How does a small protein hold on to a surface that is both charged and greasy? The site here, on a tetratricopeptide repeat protein from Streptomycetaceae, sets arginines and a lysine beside tyrosine rings, with glutamates nearby. A binder has to cover the rings while keeping the charges paired or exposed to water.

The target sequence is: MEWFEQAREAEQLRDWDTAISLVSARAVCSSADYHAHDVHLWHMDLLVGAGRFAELAELARTDSHARRRLNKALRARGDVAGLRERVEAGDGSALYGLVQLLCETGRIEEAERAVRDLGPENEYAQQTLERFRPSPDGP

The starting design, a 67-residue minibinder, is: MTKTEKEVKKLIKKALKRKKISEEKIIEIFNEAVKALSGIENPDPDPLQNAVEDAIEEVLGISIIID

This is the structural model for those sequences.
């Protein structure tokens, strides 16, 4: 499979444009075809590696695998503004990463405001926030 | 086991299917994920997946996405 070996070599060399070109031409979102699905997941992983988040965001409009990869990449980069933009654009699941990132970096009041403003009915976001709230008994 | 605990166990098996992980570490991952979900009666799939992925990263230091 010549294209596969070429794409894998390009990825190893961090030649993202070549790897993405080869892989995207063969990526089909299909849960019934494991090979096509695996290529689709690989395409999204290459977009993360290349930092091509605008393209990943376009896929994320209709693809949960892309959505989860984008949100995880933004969280890993500490991109608070990016995660907030994802929530405001309608991806309520990005609130989980936003709240956790704010809490882990000591920005608890910002996390409280984010839940209140962006997802007051979100039980998981509320639970995350509660886990980070200071105990009245300290420390 | 509760329904949440059964779902967490399924997700851990799926995520670590091809990895050799000690039973002790699997128990640690399970406990962390369940703790993160403890206030939620019937968590949706996204919170379940997120809690398990975070637990795996905390215990094993690896980044994983459950597909």
């Amino acid at each position: 499979m010549e294209w596969f070996e070429q794409a894998r070599e390009a990825e190893q060399l961090r030649d993202w444009d070549t790897a993405i070109s080869l892989v995207s031409a063969r990526a089909v979102c299909s849960s019934a075809d494991y090979h096509a699905h695996d290529v689709h997941l690989w395409h999204m992983d290459l977009l993360v590696g290349a930092g091509r988040f605008a393209e990943l965001a376009e896929l994320a409009r209709t693809d949960s695998h892309a959505r989860r990869r984008l949100n995880k990449a933004l969280r890993a980069r500490g991109d608070v503004a990016g995660l907030r933009e994802r929530v405001e654009a309608g991806d309520g699941s990005a609130l989980y990463g936003l709240v956790q990132l704010l809490c882990e970096t000591g920005r608890i009041e910002e996390a409280e405001r984010a839940v209140r403003d962006l997802g007051p009915e979100n039980e998981y976001a509320q639970q995350t926030l509660e886990r980070f709230r200071p105990s009245p008994d300290g420390p | 086991m509760t329904k949440t605990e059964k779902e967490v166990k399924k997700l851990i098996k799926k995520a670590l299917k091809r990895k050799k992980i000690s039973e002790e570490k699997i128990i640690e991952i399970f406990n962390e994920a369940v703790k993160a979900l403890s206030g939620i009666e019937n968590p949706d799939p996204d919170p379940l997946q997120n809690a398990v992925e975070d637990a795996i990263e905390e215990v094993l230091g690896i980044s994983i996405i459950i597909d």

Every structure and outcome below comes from computational prediction, not from measurement.

At the outset, the binder's third helix faces the target's Arg67, Arg68, Lys72, Arg75, Tyr96 and Tyr124. Its second helix and the following loop lie near target Tyr124, and its tail runs past target Arg69 and His65. Each mutant is built on the running best and compared with it.

Swapping asparagine 50 to phenylalanine tightens the binder's predicted hold on the target. In the third helix, Asn50 rests against target Tyr124 and hydrogen-bonds to it. Phe50 gives up that bond but spreads across the target's Tyr96, Gly97, Gln100 and Tyr124. Glycine has no side chain, which probably leaves room for a ring to settle between the tyrosines. The gain comes even though binder Asp46 loses its salt bridge to target Arg68 and binder Asp54 ends up near the like-charged target Glu104. This mutant becomes the running best.

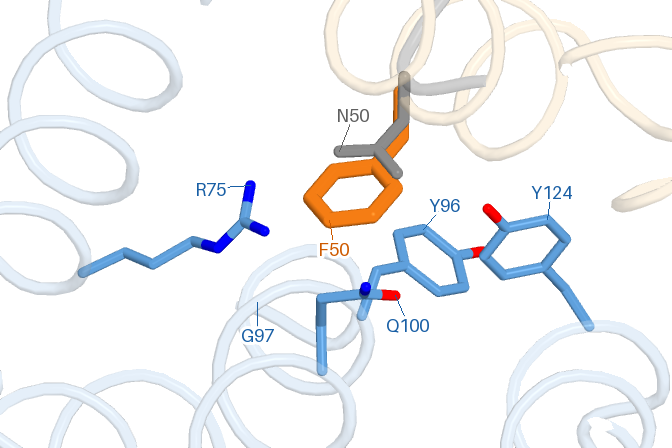
Asparagine 50 to phenylalanine beside target Tyr96, Gly97, Gln100 and Tyr124, with the old side chain gray, the new one orange and the target's residues blue. Only one of the repeated predictions is pictured each time, with dashes for its possible hydrogen bonds; the text counts only contacts that most of the models share.

Changing isoleucine 66 to tyrosine yields a binder expected to grip far less firmly. Ile66, in the tail, hydrogen-bonds to target Arg68 through its backbone, and the mutant has no reliable predicted placement. Tyrosine has the same backbone, so its bulk may be upsetting how the tail sits.

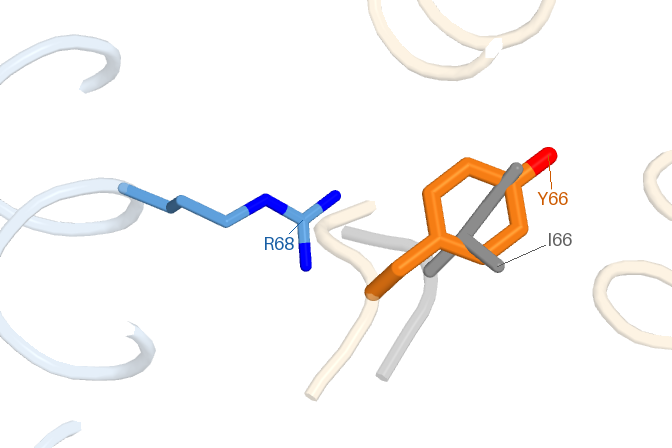
Isoleucine 66 to tyrosine near target Arg68, overlaid on the earlier design's pose.

Should isoleucine 40 go to histidine and aspartate 67 to glutamate, predicted recognition deteriorates sharply. The binder's loop residue Ile40 lies against target Glu123 and Tyr124. At the tail's tip, Asp67 touches target Leu41, hydrogen-bonds to His65 and pairs with Arg69. With both changed, no convincing complex emerges, and either swap could be responsible.

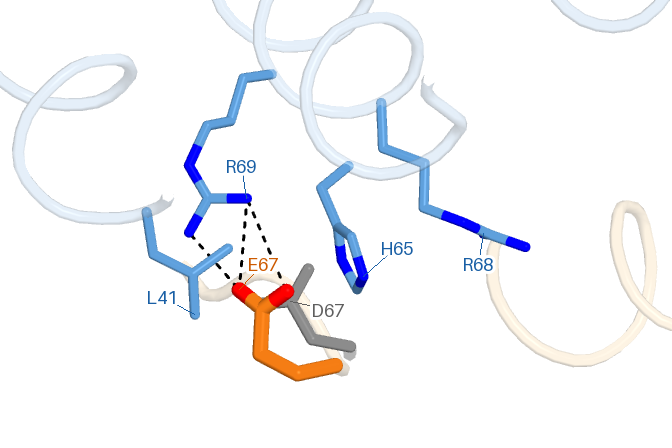
Aspartate 67 to glutamate beside target Leu41, His65, Arg68 and Arg69.

In this model, serine 63 to alanine appears to leave the binder much worse at binding. Ser63, at the base of the tail, only grazes target Lys72, yet without its hydroxyl the binder's position becomes uncertain. So faint a contact does not explain so large an effect.

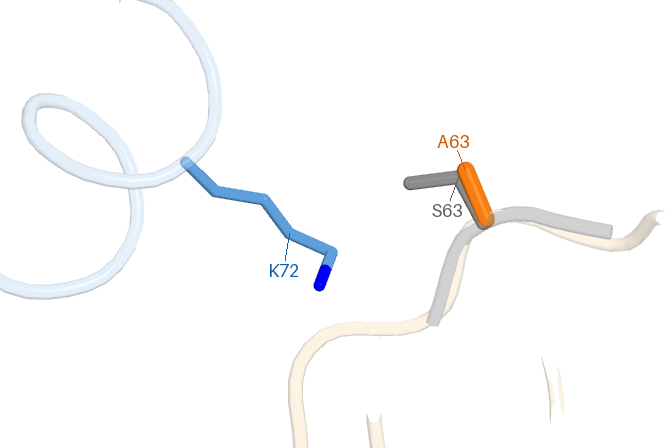
Serine 63 to alanine near target Lys72, superimposed on the earlier design's pose.

In the glutamate 53 to aspartate mutant, computed recognition is far poorer. From the third helix, Glu53 forms salt bridges with target Arg68 and Lys72, while the mutant finds no dependable pose. Aspartate keeps the charge but is a carbon shorter and less comfortable in a helix, so reach or helix stability may be the problem.

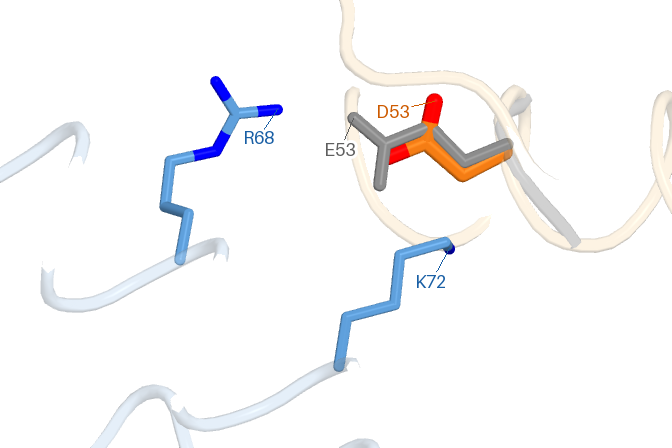
Glutamate 53 to aspartate with target Arg68 and Lys72, shown on the earlier design's pose.

For isoleucine 65 to glycine, the predicted binding verdict is strongly unfavorable. The tail's Ile65 nestles against target Arg69 and Lys72, whose long stems offer greasy surface below their charged tips. Glycine removes that packing and makes the chain floppier, which may be why the complex can no longer be placed with confidence.

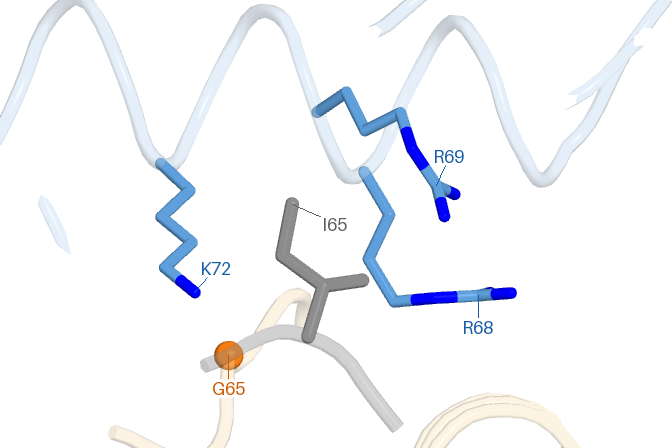
Isoleucine 65 to glycine beside target Arg68, Arg69 and Lys72.

Turning isoleucine 64 to aspartate leaves the modelled hold much looser. Ile64 meets target Lys72 through a backbone hydrogen bond, and although an acid near a lysine sounds attractive, no trustworthy pose results. The nonpolar side chain may help seat the tail against the binder's own body, a job that a charge would do badly.

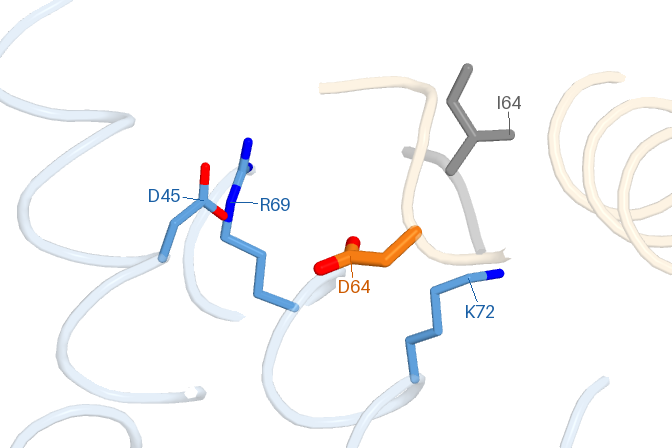
Isoleucine 64 to aspartate near target Asp45, Arg69 and Lys72, laid over the earlier design's pose.

Pairing glutamine 49 to tyrosine with phenylalanine 50 to tyrosine gives a binder predicted to grip less firmly. Gln49, in the third helix, hydrogen-bonds to target Arg68, whereas Tyr49 merely leans on it. Tyr50 keeps the target's Tyr96, Gly97 and Tyr124 and adds a hydrogen bond to Arg75, but loses Gln100. Its hydroxyl may shift the ring, though the two swaps cannot be judged separately.

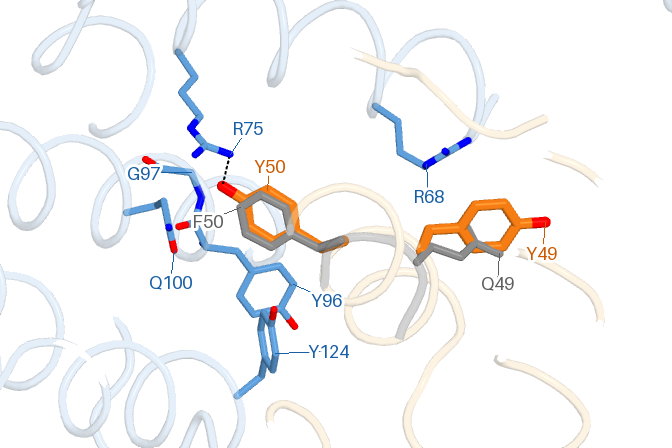
Glutamine 49 and phenylalanine 50, each to tyrosine, among target Arg68, Arg75, Tyr96, Gly97, Gln100 and Tyr124.

If isoleucine 40 is changed to arginine, recognition is expected to fall steeply. Arginine might seem a natural partner for target Glu123, but Ile40's packing on that residue and Tyr124 gives way to an unresolved binding mode. Together with the histidine mutant, this suggests that the loop needs compact, nonpolar bulk here.

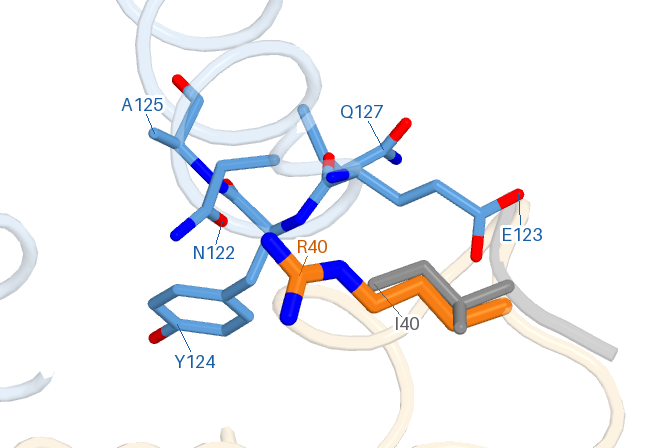
Isoleucine 40 to arginine near target Glu123, Tyr124 and Gln127, overlaid on the earlier design's pose.

Proline 47 to alanine appears, in the model, to make the binder better at binding. Both residues, early in the third helix, sit against target Tyr96 and Tyr124. The new contacts are nearby: binder Asp44 hydrogen-bonds to target Tyr96, and binder Gln49 regains packing on target Arg68. Removing proline's rigid ring plausibly lets this stretch settle more closely. The swap joins Phe50 in the running best.

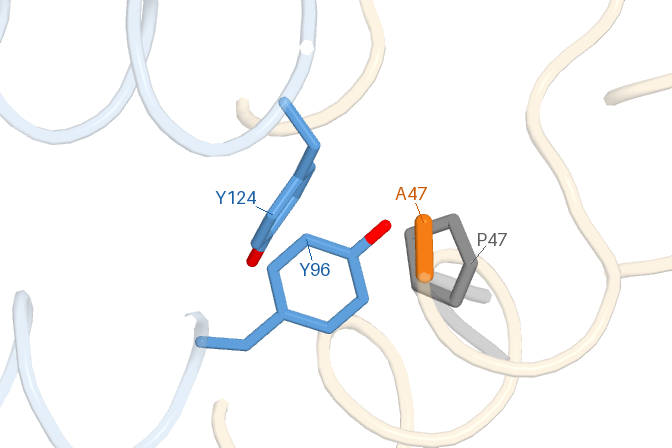
Proline 47 to alanine beside target Tyr96 and Tyr124.

With leucine 37 to phenylalanine and aspartate 54 to methionine together, predicted recognition is better. In the second helix, Phe37 lies on target Tyr124 as leucine did. In the third, Asp54 pairs with target Arg75 but sits near Glu104, while neutral Met54 packs along Arg75 and Gln100. Relieved repulsion and a broader ring could each help, and neither is tested alone. Binder Glu53 and Glu57 both lose salt bridges to target Lys72, so those pairings seem dispensable here. Both swaps are carried into the running best.

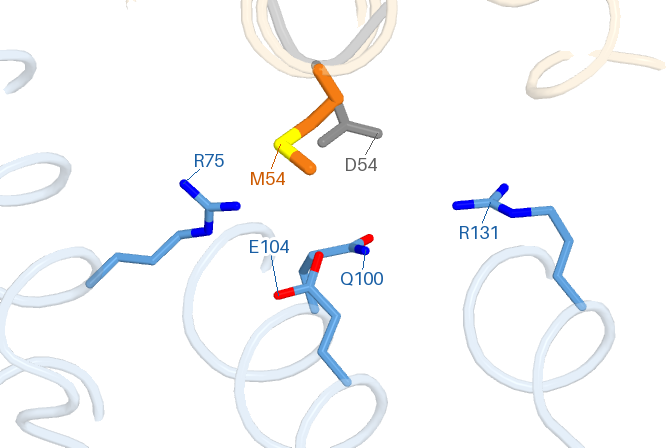
Aspartate 54 to methionine among target Arg75, Gln100, Glu104 and Arg131.

Looking at phenylalanine 50 to methionine, the computed binding verdict is unfavorable. Met50 still reaches the target's Arg75, Tyr96, Gly97 and Gln100, but loses Tyr124, as does its binder neighbor Ala51. Binder Met54 also slips off target Arg75. Greasiness alone seems insufficient: a flat ring probably spans this patch better than a flexible chain.

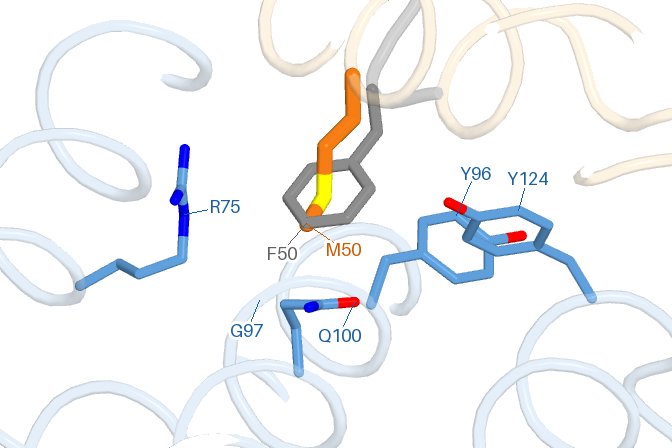
Phenylalanine 50 to methionine with target Arg75, Tyr96, Gly97, Gln100 and Tyr124.

Aspartate 46 to glutamate leaves the predicted hold about as it was. At the start of the third helix, either acid pairs with target Arg67 and touches Ser93, suggesting that arginine's flexibility absorbs the extra length. The running best keeps Asp46.

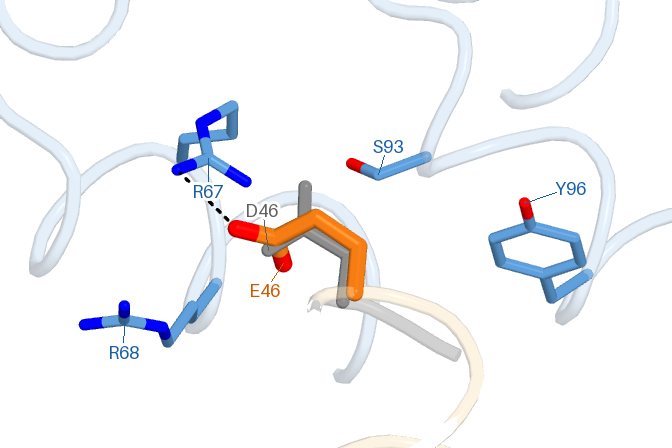
Aspartate 46 to glutamate beside target Arg67, Arg68, Ser93 and Tyr96.

Aspartate 67 to asparagine yields a binder expected to grip about as firmly. Asn67 stays on target Leu41, loses His65 and replaces the Arg69 salt bridge with a hydrogen bond. Meanwhile, binder Gln49 bonds to target Arg68 and binder Glu57 pairs with target Lys72, perhaps compensating. This side chain's charge appears optional, but the swap is not kept.

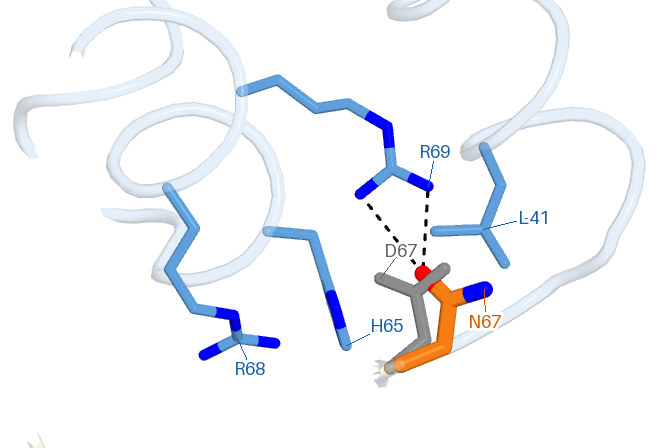
Aspartate 67 to asparagine beside target Leu41, His65, Arg68 and Arg69.

Should lysine 35 become tyrosine and methionine 54 become tryptophan, predicted recognition continues essentially unaltered. Either residue at binder position 35, in the second helix, just brushes target Gln127. Trp54 leaves target Arg75, keeps Gln100, reaches Thr128 and Phe132, and hydrogen-bonds to Glu104. However, binder Glu58 now lies near that same target glutamate, and the repulsion may offset the added packing. Neither swap is adopted.

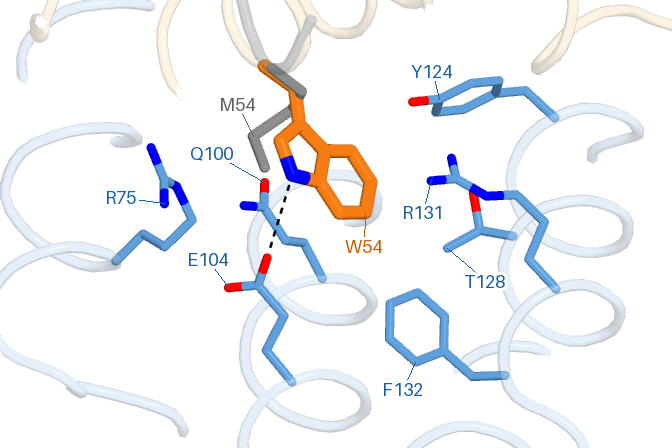
Methionine 54 to tryptophan among target Arg75, Gln100, Glu104, Thr128 and Phe132.

In this model, isoleucine 64 to valine leaves the binder no better or worse at binding. The backbone hydrogen bond to target Lys72 survives, and binder Glu53 pairs with that lysine again. Unlike aspartate, valine is branched and nonpolar, which fits the idea that this side chain supports the tail. Ile64 stays.

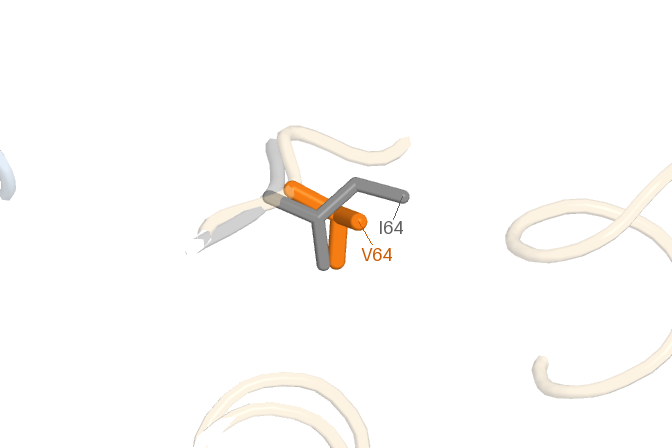
Isoleucine 64 to valine, with no target residue close enough to be drawn.

In the mutant combining aspartate 44 to histidine with phenylalanine 50 to isoleucine, computed recognition is far poorer. The binder's loop residue Asp44 hydrogen-bonds to target Tyr96, which His44 hardly reaches. Ile50 retains only Tyr96 from phenylalanine's broad footprint. A short, branched side chain probably cannot cover the patch, although the lost hydrogen bond may share the blame.

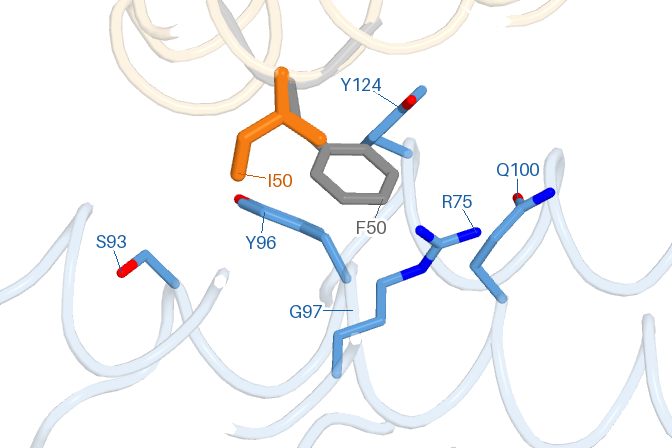
Phenylalanine 50 to isoleucine with target Arg75, Tyr96, Gly97, Gln100 and Tyr124.

The best design overall carries Phe37, Ala47, Phe50 and Met54. It is predicted to bind far better than the start, with a confidently modelled interface.

Its sequence is: MTKTEKEVKKLIKKALKRKKISEEKIIEIFNEAVKAFSGIENPDPDALQFAVEMAIEEVLGISIIID

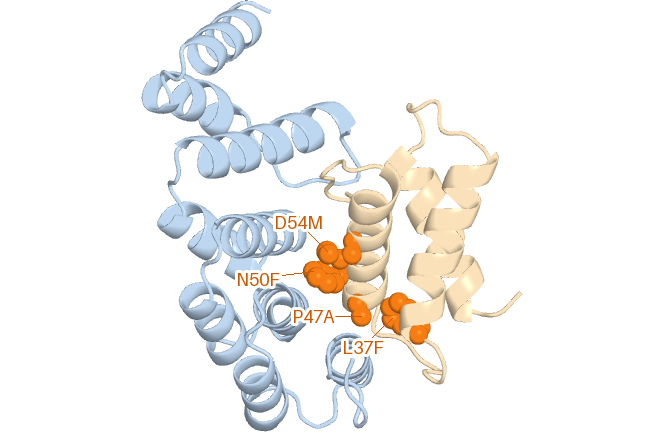
The final complex, with the target pale blue, the binder pale orange and the side chains that differ from the start as orange spheres.

The predictions favor a binder that covers the target's Tyr96 and Tyr124 with well-fitted nonpolar groups. Phenylalanine at binder position 50 is the centerpiece, supported by a small alanine at 47, a compact isoleucine at 40 and a hydrogen bond from Asp44. Phe37 and Met54 are favored as a pair, with a neutral side chain at 54 apparently suiting the space between target Arg75 and Glu104.

Around that center, the predictions favor acids facing the target's arginines: either aspartate or glutamate at 46, and glutamate over aspartate at 53, although Glu53's salt bridges come and go. The tail does best with Ser63, isoleucine or valine at 64, and isoleucines at 65 and 66, while its tip accepts aspartate or asparagine.

They argue against replacing Phe50 with the alternatives tried, adding charge at 40 or 64, and putting alanine at 63, glycine at 65 or tyrosine at 66. Acids close to target Glu104 also call for caution. On this charged surface, every predicted gain comes with a swap to a nonpolar side chain beside the target's tyrosines.